Designing a minibinder for a ribonuclease P protein

How can a small protein grip a surface that mixes greasy side chains, exposed backbone and many positive charges? Nonpolar groups need covering, while every polar group taken out of water needs a new partner. This was the problem posed to an 88-residue minibinder by the ribonuclease P protein component from Cytophagales. All structures and binding outcomes here were model outputs rather than measurements.

Target sequence: MPSGVSASAEEKPEQKVRSYSFPKEEHLCRKKLIDELFGRGSSFGLYPLRLVWLPTDASVAAPPQVLVSVSKRSFKRAVDRNELKRLMREAYRLNKHRLTEAAGGHSIGQLAIIYTGKEKKPFALVEKKLISGLERLLTEPYVAPATKDRKKRP

Starting binder: QELSLEEKLKILLKAFSKLFDDKDVKKVEKILKENPGLIEKIFKKLDKNADKDFEESLERFVMRTQLYFEDADDDDEEGIAFLKDYVQ

Modelled complex:
């Protein structure tokens, strides 16, 4: 166990404060990029989350642009939605290294993390499910939402 | 094989009900019933993504729409405006 190394890193240099901030460059907020993400992103659910993602070129070293979302159906009060969004961002910040330090798999360009639960779940459960989702992202084949089934309509 | 306007409306409302509360679904229903051309334009746009699963395209349309209702806490006019603008 590298306790000596973690003790040195845990002398609380600026890295703990700043490396876990959510800087503007990682903030997915531009309408065009959001439209592209929902238009051709791959998607899967891991209750209480749903992830929508787009890959990017492996040569691009930029971190993913990420948004979080909490539906008004589940949480009518903005205070509750913002609290959940804060928890989801925290879980992501603590675990984004699983995307950025992966030896293989996809390079992620944009990611939406959507809360689909009906009630607030504890941070530990949200974090556990987000970790599982991020790891699945790396190995899940990117499948554009393209299909040859359009001729089969109900 | 062509879906009726009424069938298209039911499909849209079922999709919206997965992410919207009942109050917002009723608002969407009222707007769609008052603007039947909007229903047709939404379906035309969803069908135009021929390389995509229709059900997934519909789900993504609803998720994207929800972002605009999410930003308007007690005021859904931005969400309604987005919905009307989607077809332009």
């Amino acid at each position: 166990m590298p306790s000596g190394v973690s003790a040195s890193a845990e002398e609380k240099p600026e890295q703990k404060v700043r490396s876990y901030s959510f800087p503007k460059e990682e903030h997915l907020c531009r309408k065009k990029l959001i439209d592209e993400l929902f238009g051709r992103g791959s998607s899967f659910g891991l209750y209480p989350l749903r992830l929508v993602w787009l890959p990017t070129d492996a040569s691009v070293a930029a971190p993913p642009q990420v948004l979080v979302s909490v539906s008004k159906r589940s949480f009518k009060r903005a205070v509750d939605r913002n609290e959940l969004k804060r928890l989801m961002r925290e879980a992501y910040r603590l675990n984004k290294h699983r995307l950025t330090e992966a030896a293989g798999g996809h390079s992620i360009g944009q990611l939406a993390i959507i809360y689909t639960g009906k009630e607030k779940k504890p941070f530990a459960l949200v974090e556990k499910k987000l970790i599982s989702g991020l790891e699945r992202l790396l190995t899940e084949p990117y499948v554009a939402p393209a299909t040859k089934d359009r001729k089969k309509r109900p | 094989q062509e879906l009726s306007l009424e069938e298209k409306l039911k499909i849209l409302l079922k999709a919206f009900s997965k992410l919207f509360d009942d109050k917002d679904v009723k608002k969407v229903e009222k707007i769609l019933k008052e603007n039947p051309g909007l229903i047709e334009k939404i379906f035309k746009k969803l069908d135009k993504n021929a390389d995509k699963d229709f059900e997934e395209s519909l789900e993504r349309f609803v998720m994207r729409t929800q972002l605009y209702f999410e930003d308007a806490d007690d005021d859904d006019e931005e969400g309604i405006a987005f919905l009307k603008d989607y077809v332009q």

At the start, the binder's fourth helix supplied most contacts, covering target Phe38 and pairing charges with target Asp35, Arg50 and Lys85. Each mutant was made from, and compared with, the best design so far. Mutated positions always belong to the binder.

Mutant 1. Glutamine in place of Arg60 and arginine in place of Phe69 looked like a downgrade in the prediction. Both sites lay in the fourth helix. Arg60 had hydrogen-bonded to the backbone of target Phe38 and Gly41, and Phe69's backbone to target Lys72. The mutant could not be placed reliably on the target, leaving the cause open, and was dropped.

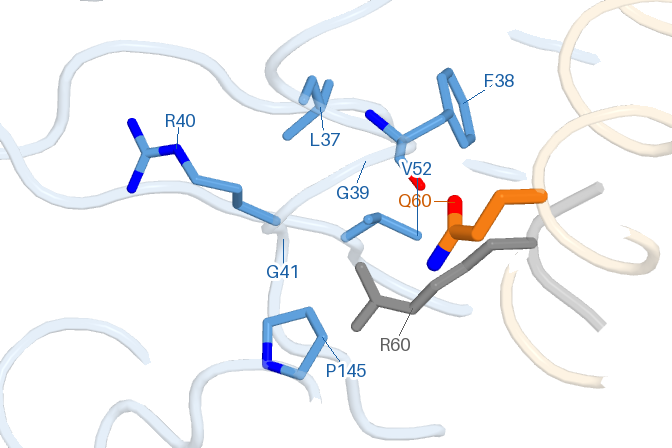
Glutamine (orange) in place of Arg60 (gray), with target residues including Phe38, Gly41 and Pro145 in blue. Dashes in these pictures mark polar contacts in a single prediction; the text goes by what most predictions agree on, which may be fewer bonds.

Mutant 2. Next came methionine in place of Phe20, histidine for Asp53, glutamate for Gln66 and glycine for Ala72. Predicted binding was diminished, with no dependable bound structure. Gln66 had hydrogen-bonded to target Ser69, and Ala72's backbone to target Lys72. Glutamate cannot donate hydrogen bonds as glutamine does, and glycine loosens loops, so either might have contributed.

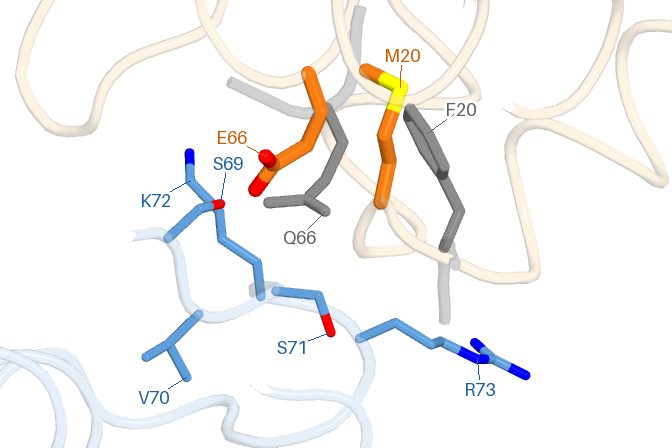
Glutamate in place of Gln66 and methionine in place of Phe20, with target Ser69 through Arg73.

Mutant 3. Isoleucine in place of Leu19, serine for Asp47, tyrosine for Glu56 and valine for Arg64 were together predicted to be detrimental. Glu56 had rested against target Pro145, while Arg64 had covered target Phe38 and formed a salt bridge with target Asp35. Valine offers that carboxylate no partner, a possible reason, although the mutant's position was too uncertain to tell.

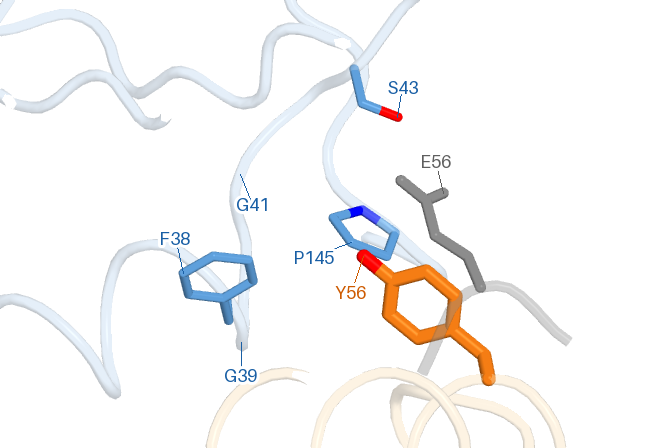
Tyrosine in place of Glu56, with target Phe38, Ser43 and Pro145.

Mutant 4. The variant with alanine in place of Lys18, glutamine for Asp53 and isoleucine for Phe69 was computed to have lower affinity, and no clear binding arrangement emerged. Lys18 had only grazed target Arg73, Asp53 had no lasting contact, and Phe69 had bonded through its backbone. The contacts did not explain this loss.

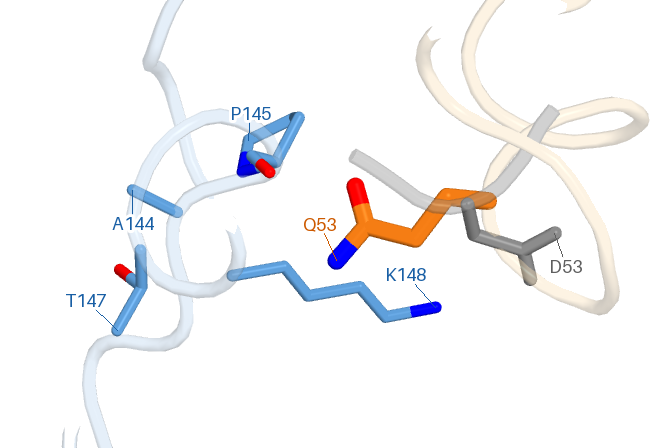
Glutamine in place of Asp53, with target Ala144, Pro145, Thr147 and Lys148.

Mutant 5. The expected effect of serine in place of Asp51, isoleucine for Glu70 and serine for Ala72 was weaker binding. Glu70, in the fourth helix, had hydrogen-bonded to target Ser69 and the target Val70 backbone, and paired with target Lys85. Isoleucine can do none of this, making it a natural suspect, but three mutations and an unresolved complex prevented firm attribution.

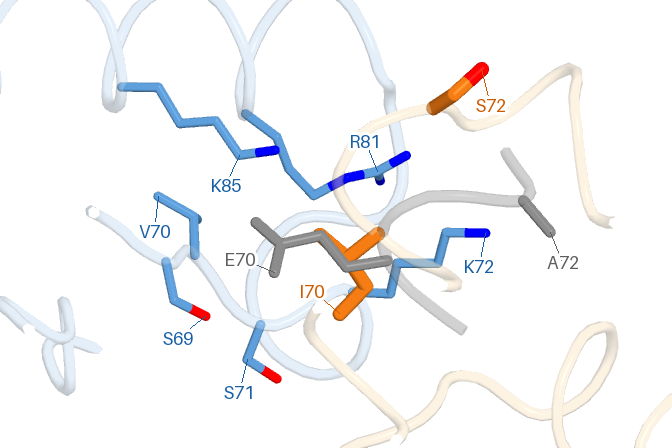
Isoleucine in place of Glu70 and serine in place of Ala72, with target Ser69, Val70, Lys72 and Lys85.

Mutant 6. With glutamate in place of Arg60 and methionine for Leu67, the binder was predicted to underperform the best design so far. Both original residues had touched target Phe38. Glutamate would bring negative charge toward backbone carbonyls that arginine could bond to, perhaps unfavorably, though the mutant gave no trustworthy placement. The starting design remained the best.

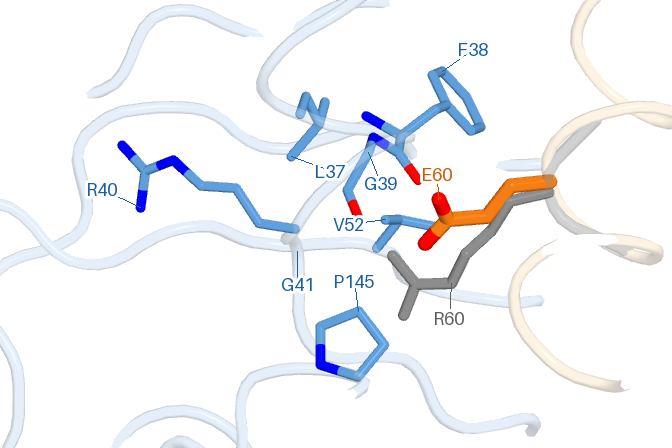
Glutamate in place of Arg60, laid onto the earlier design's pose, with target Phe38, Gly41 and Pro145.

Mutant 7. Glutamate in place of Asp47 and arginine for Lys52 looked like an upgrade in the model. Position 47, in the third helix, had no persistent contact before or after. In the following loop, Lys52 had only brushed the target, whereas Arg52 lay against target Pro145, which binder Arg60 stopped touching. Arginine's flat end plausibly suited the proline ring. Both mutations were carried forward.

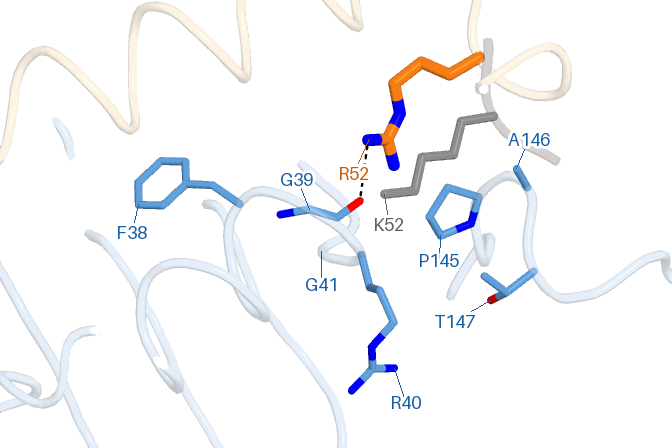
Arginine in place of Lys52, with target Gly39, Pro145, Ala146 and Thr147.

Mutant 8. Aspartate in place of Ser17, glutamate for Asp51 and serine for Met63 were examined together. Predicted binding was greatly diminished, and no reliable complex formed. Ser17 had been marginal, Asp51 had touched target Ala146, and Met63 had packed against target Phe38. Small, polar serine would cover that ring poorly, which may explain part of the drop.

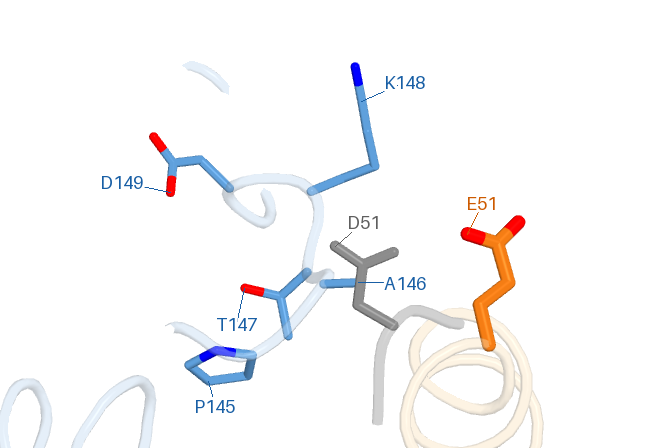
Glutamate in place of Asp51, with target Pro145 through Asp149.

Mutant 9. For serine in place of Met63, tyrosine for Arg64 and histidine for Phe69, the computed verdict was strongly detrimental, again without a credible placement. Met63 and Arg64 had both covered target Phe38, so two of its neighbors changed at once. A second large loss involving Ser63 strengthened the inference that this position needed nonpolar bulk, without proving it.

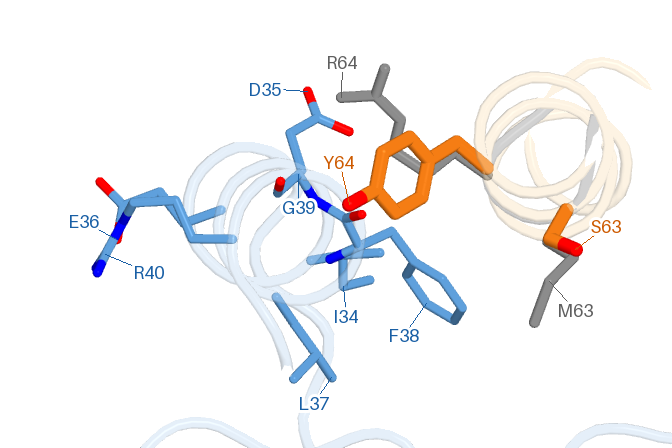
Tyrosine in place of Arg64 and serine in place of Met63, laid onto the earlier design's pose, with target Asp35 and Phe38.

Mutant 10. Leucine in place of Asp51, methionine for Tyr68 and aspartate for Phe82 were predicted to roughly preserve affinity. Position 51 lost target Ala146, position 68 traded packing on target Lys31 for a glancing touch on target Asp35, and position 82 stayed out of contact. The binder shifted, gaining backbone contacts to target Ser71 and Gly39 that perhaps offset its losses. These mutations were not kept.

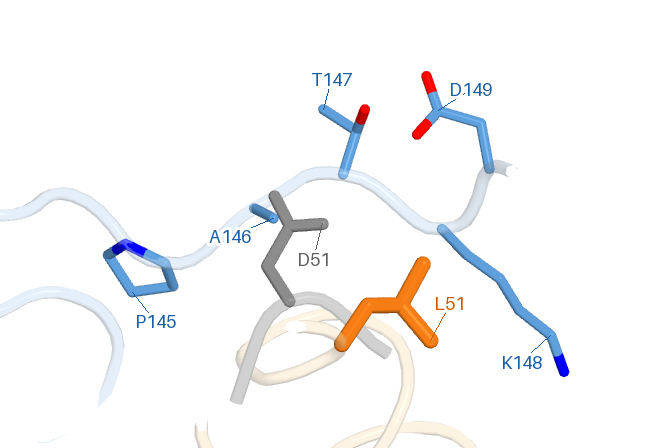
Leucine in place of Asp51, with target Pro145 through Asp149.

Mutant 11. With serine in place of Leu19 and leucine for both Arg60 and Tyr68, binding was expected to be neither stronger nor weaker. Position 19 retained a backbone bond to target Arg73, and position 68 still touched target Lys31. Leu60 exchanged arginine's hydrogen bonds for packing against target Phe38 and Val52, suggesting that nonpolar contact could substitute there. Mutant 7 remained the best design so far.

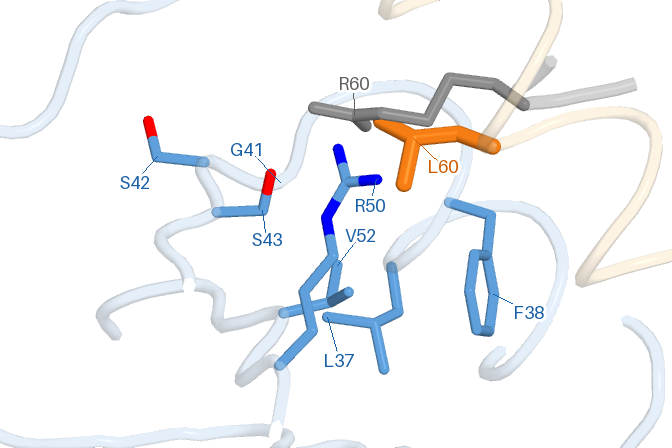
Leucine in place of Arg60, with target Phe38, Gly41 and Val52.

Mutant 12. Carrying glycine in place of Asp21, proline for Arg52 and asparagine for Arg60, the binder fell far behind in the prediction and had no well-defined position. Asp21 had been peripheral, Arg52 had lain against target Pro145, and Arg60 had bonded to target backbone. Proline restricts a loop and glycine frees one, so altered loop shapes were a possible cause.

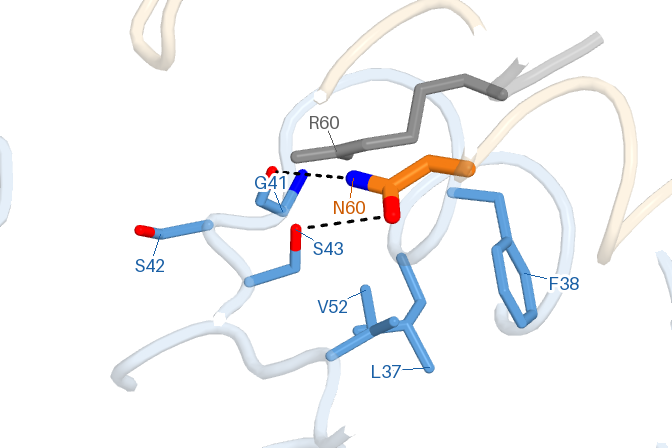
Asparagine in place of Arg60, with target Phe38, Gly41 and Ser42.

Mutant 13. Leucine in place of Met63, glutamine for Arg64 and valine for Leu67 looked like a computed upgrade. All three still touched target Phe38. Leu63 also reached target Ile114, Gln64 hydrogen-bonded to target Asp35, and Val67 kept the contact with the target's own Leu67. Binder Tyr68 gained target Ile34, although binder Arg52 left Pro145. The trio may have fitted this nonpolar patch more closely, and was carried forward.

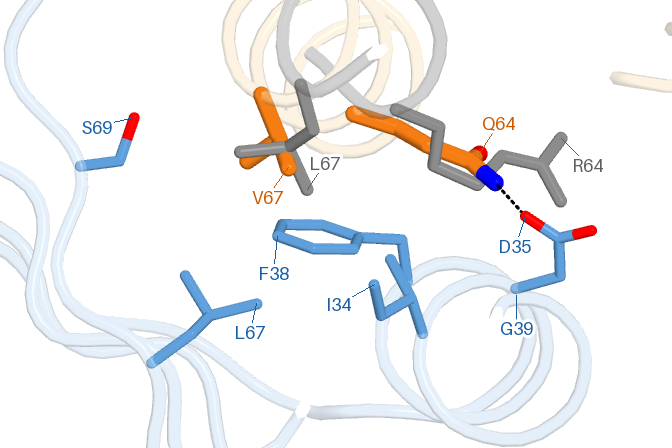
Glutamine in place of Arg64 and valine in place of Leu67, with target Asp35, Phe38 and Leu67.

Mutant 14. Valine in place of Leu19, leucine for Phe20 and glycine for Lys48 enhanced predicted binding. At the end of the first helix, faint contacts became backbone hydrogen bonds: Val19 to target Lys72 and Arg73, and Leu20 to target Arg73. Gly48 just reached target Lys148, and binder Asp73 paired with target Arg81, while Leu63 lost Ile114. The smaller side chains perhaps let the backbones approach. All three were kept.

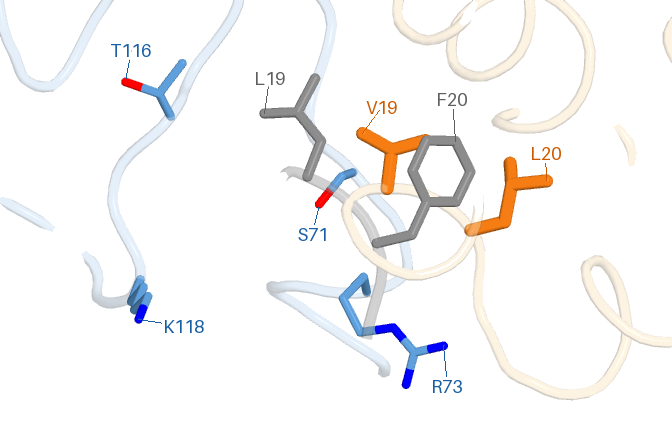
Valine in place of Leu19 and leucine in place of Phe20, with target Ser71, Arg73 and Thr116.

Mutant 15. Isoleucine in place of Lys18, serine for Asp21 and asparagine for both Asp51 and Arg60 were predicted to be beneficial. Contacts at 18 and 21 hardly changed. Asn51 bonded to target Ala144's backbone instead of Ala146's and touched target Val143. Asn60 bonded to the backbone of target Phe38 as well as Gly41, and binder Arg52 switched from target Gly39 to the Arg40 and Val143 backbones. All four were kept. Asn60 had also appeared in mutant 12, so that loss probably reflected its surroundings or companion mutations.

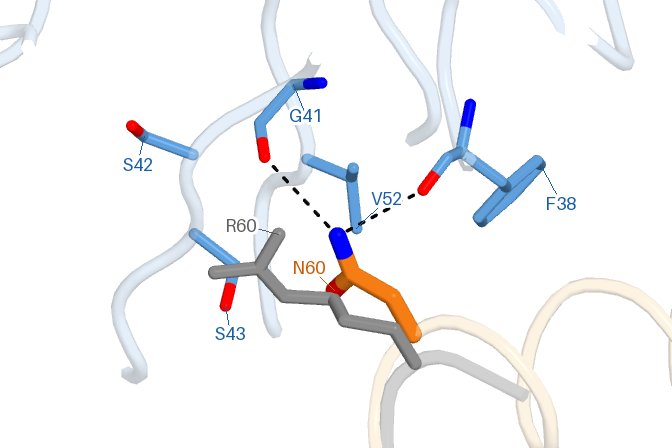
Asparagine in place of Arg60, with target Phe38, Gly41, Ser43 and Val52.

Mutant 16. The variant with glutamine in place of Glu56 and alanine for Val87 was computed to have about the same affinity. Neither position held a steady target contact before or after, consistent with little effect. A new salt bridge between binder Asp71 and target Lys85 brought no evident gain, and the mutations were not kept.

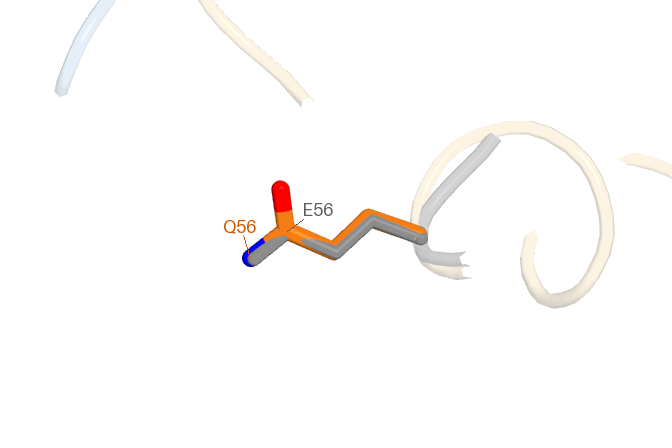
Glutamine in place of Glu56, with no target residue close enough to be drawn.

The best design overall was mutant 15, combining the mutations of mutants 7, 13, 14 and 15. It was predicted to bind far better than the start, with a confidently modelled interface.

Final binder: QELSLEEKLKILLKAFSIVLSDKDVKKVEKILKENPGLIEKIFKKLEGNANRDFEESLENFVLQTQVYFEDADDDDEEGIAFLKDYVQ

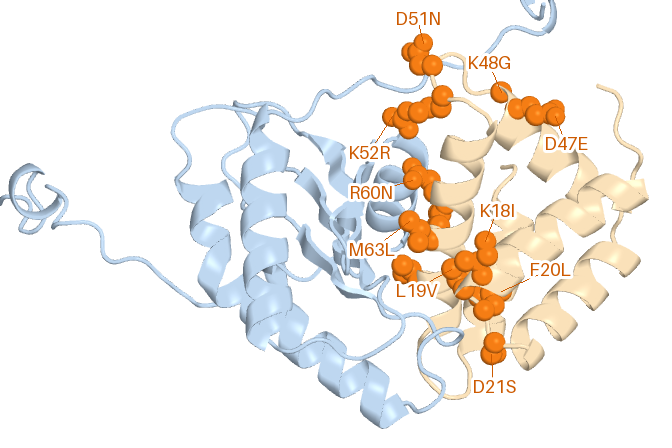
The whole final complex, with the target pale blue, the binder pale orange and side chains that differ from the start as orange spheres.

What did this target want? The predictions favored covering target Phe38 with aliphatic side chains at binder positions 63 and 67, bordered by hydrogen-bonding groups: Asn60 for the target backbone, and Gln64 and Tyr68 for target Asp35. The best design also kept binder Gln66 and Glu70 at target Ser69, with binder Glu59 and Glu70 pairing with target Arg50 and Lys85.

On the flanks, the predictions favored modest nonpolar residues at binder 19 and 20, whose backbones met target Arg73, with binder Asp22 and Asp24 nearby to pair with target Arg73 and Lys72. Binder Gly48, Asn51 and Arg52 suited the target's stretch from Val143 to Lys148, largely through hydrogen bonds to its backbone.

Because mutations always came in groups, the warnings remain inferences. The predictions argued against serine at binder 63, proline at 52, glutamate at 60, a nonpolar residue at 70, and replacing Phe69, which fared worse every time despite bonding only through its backbone.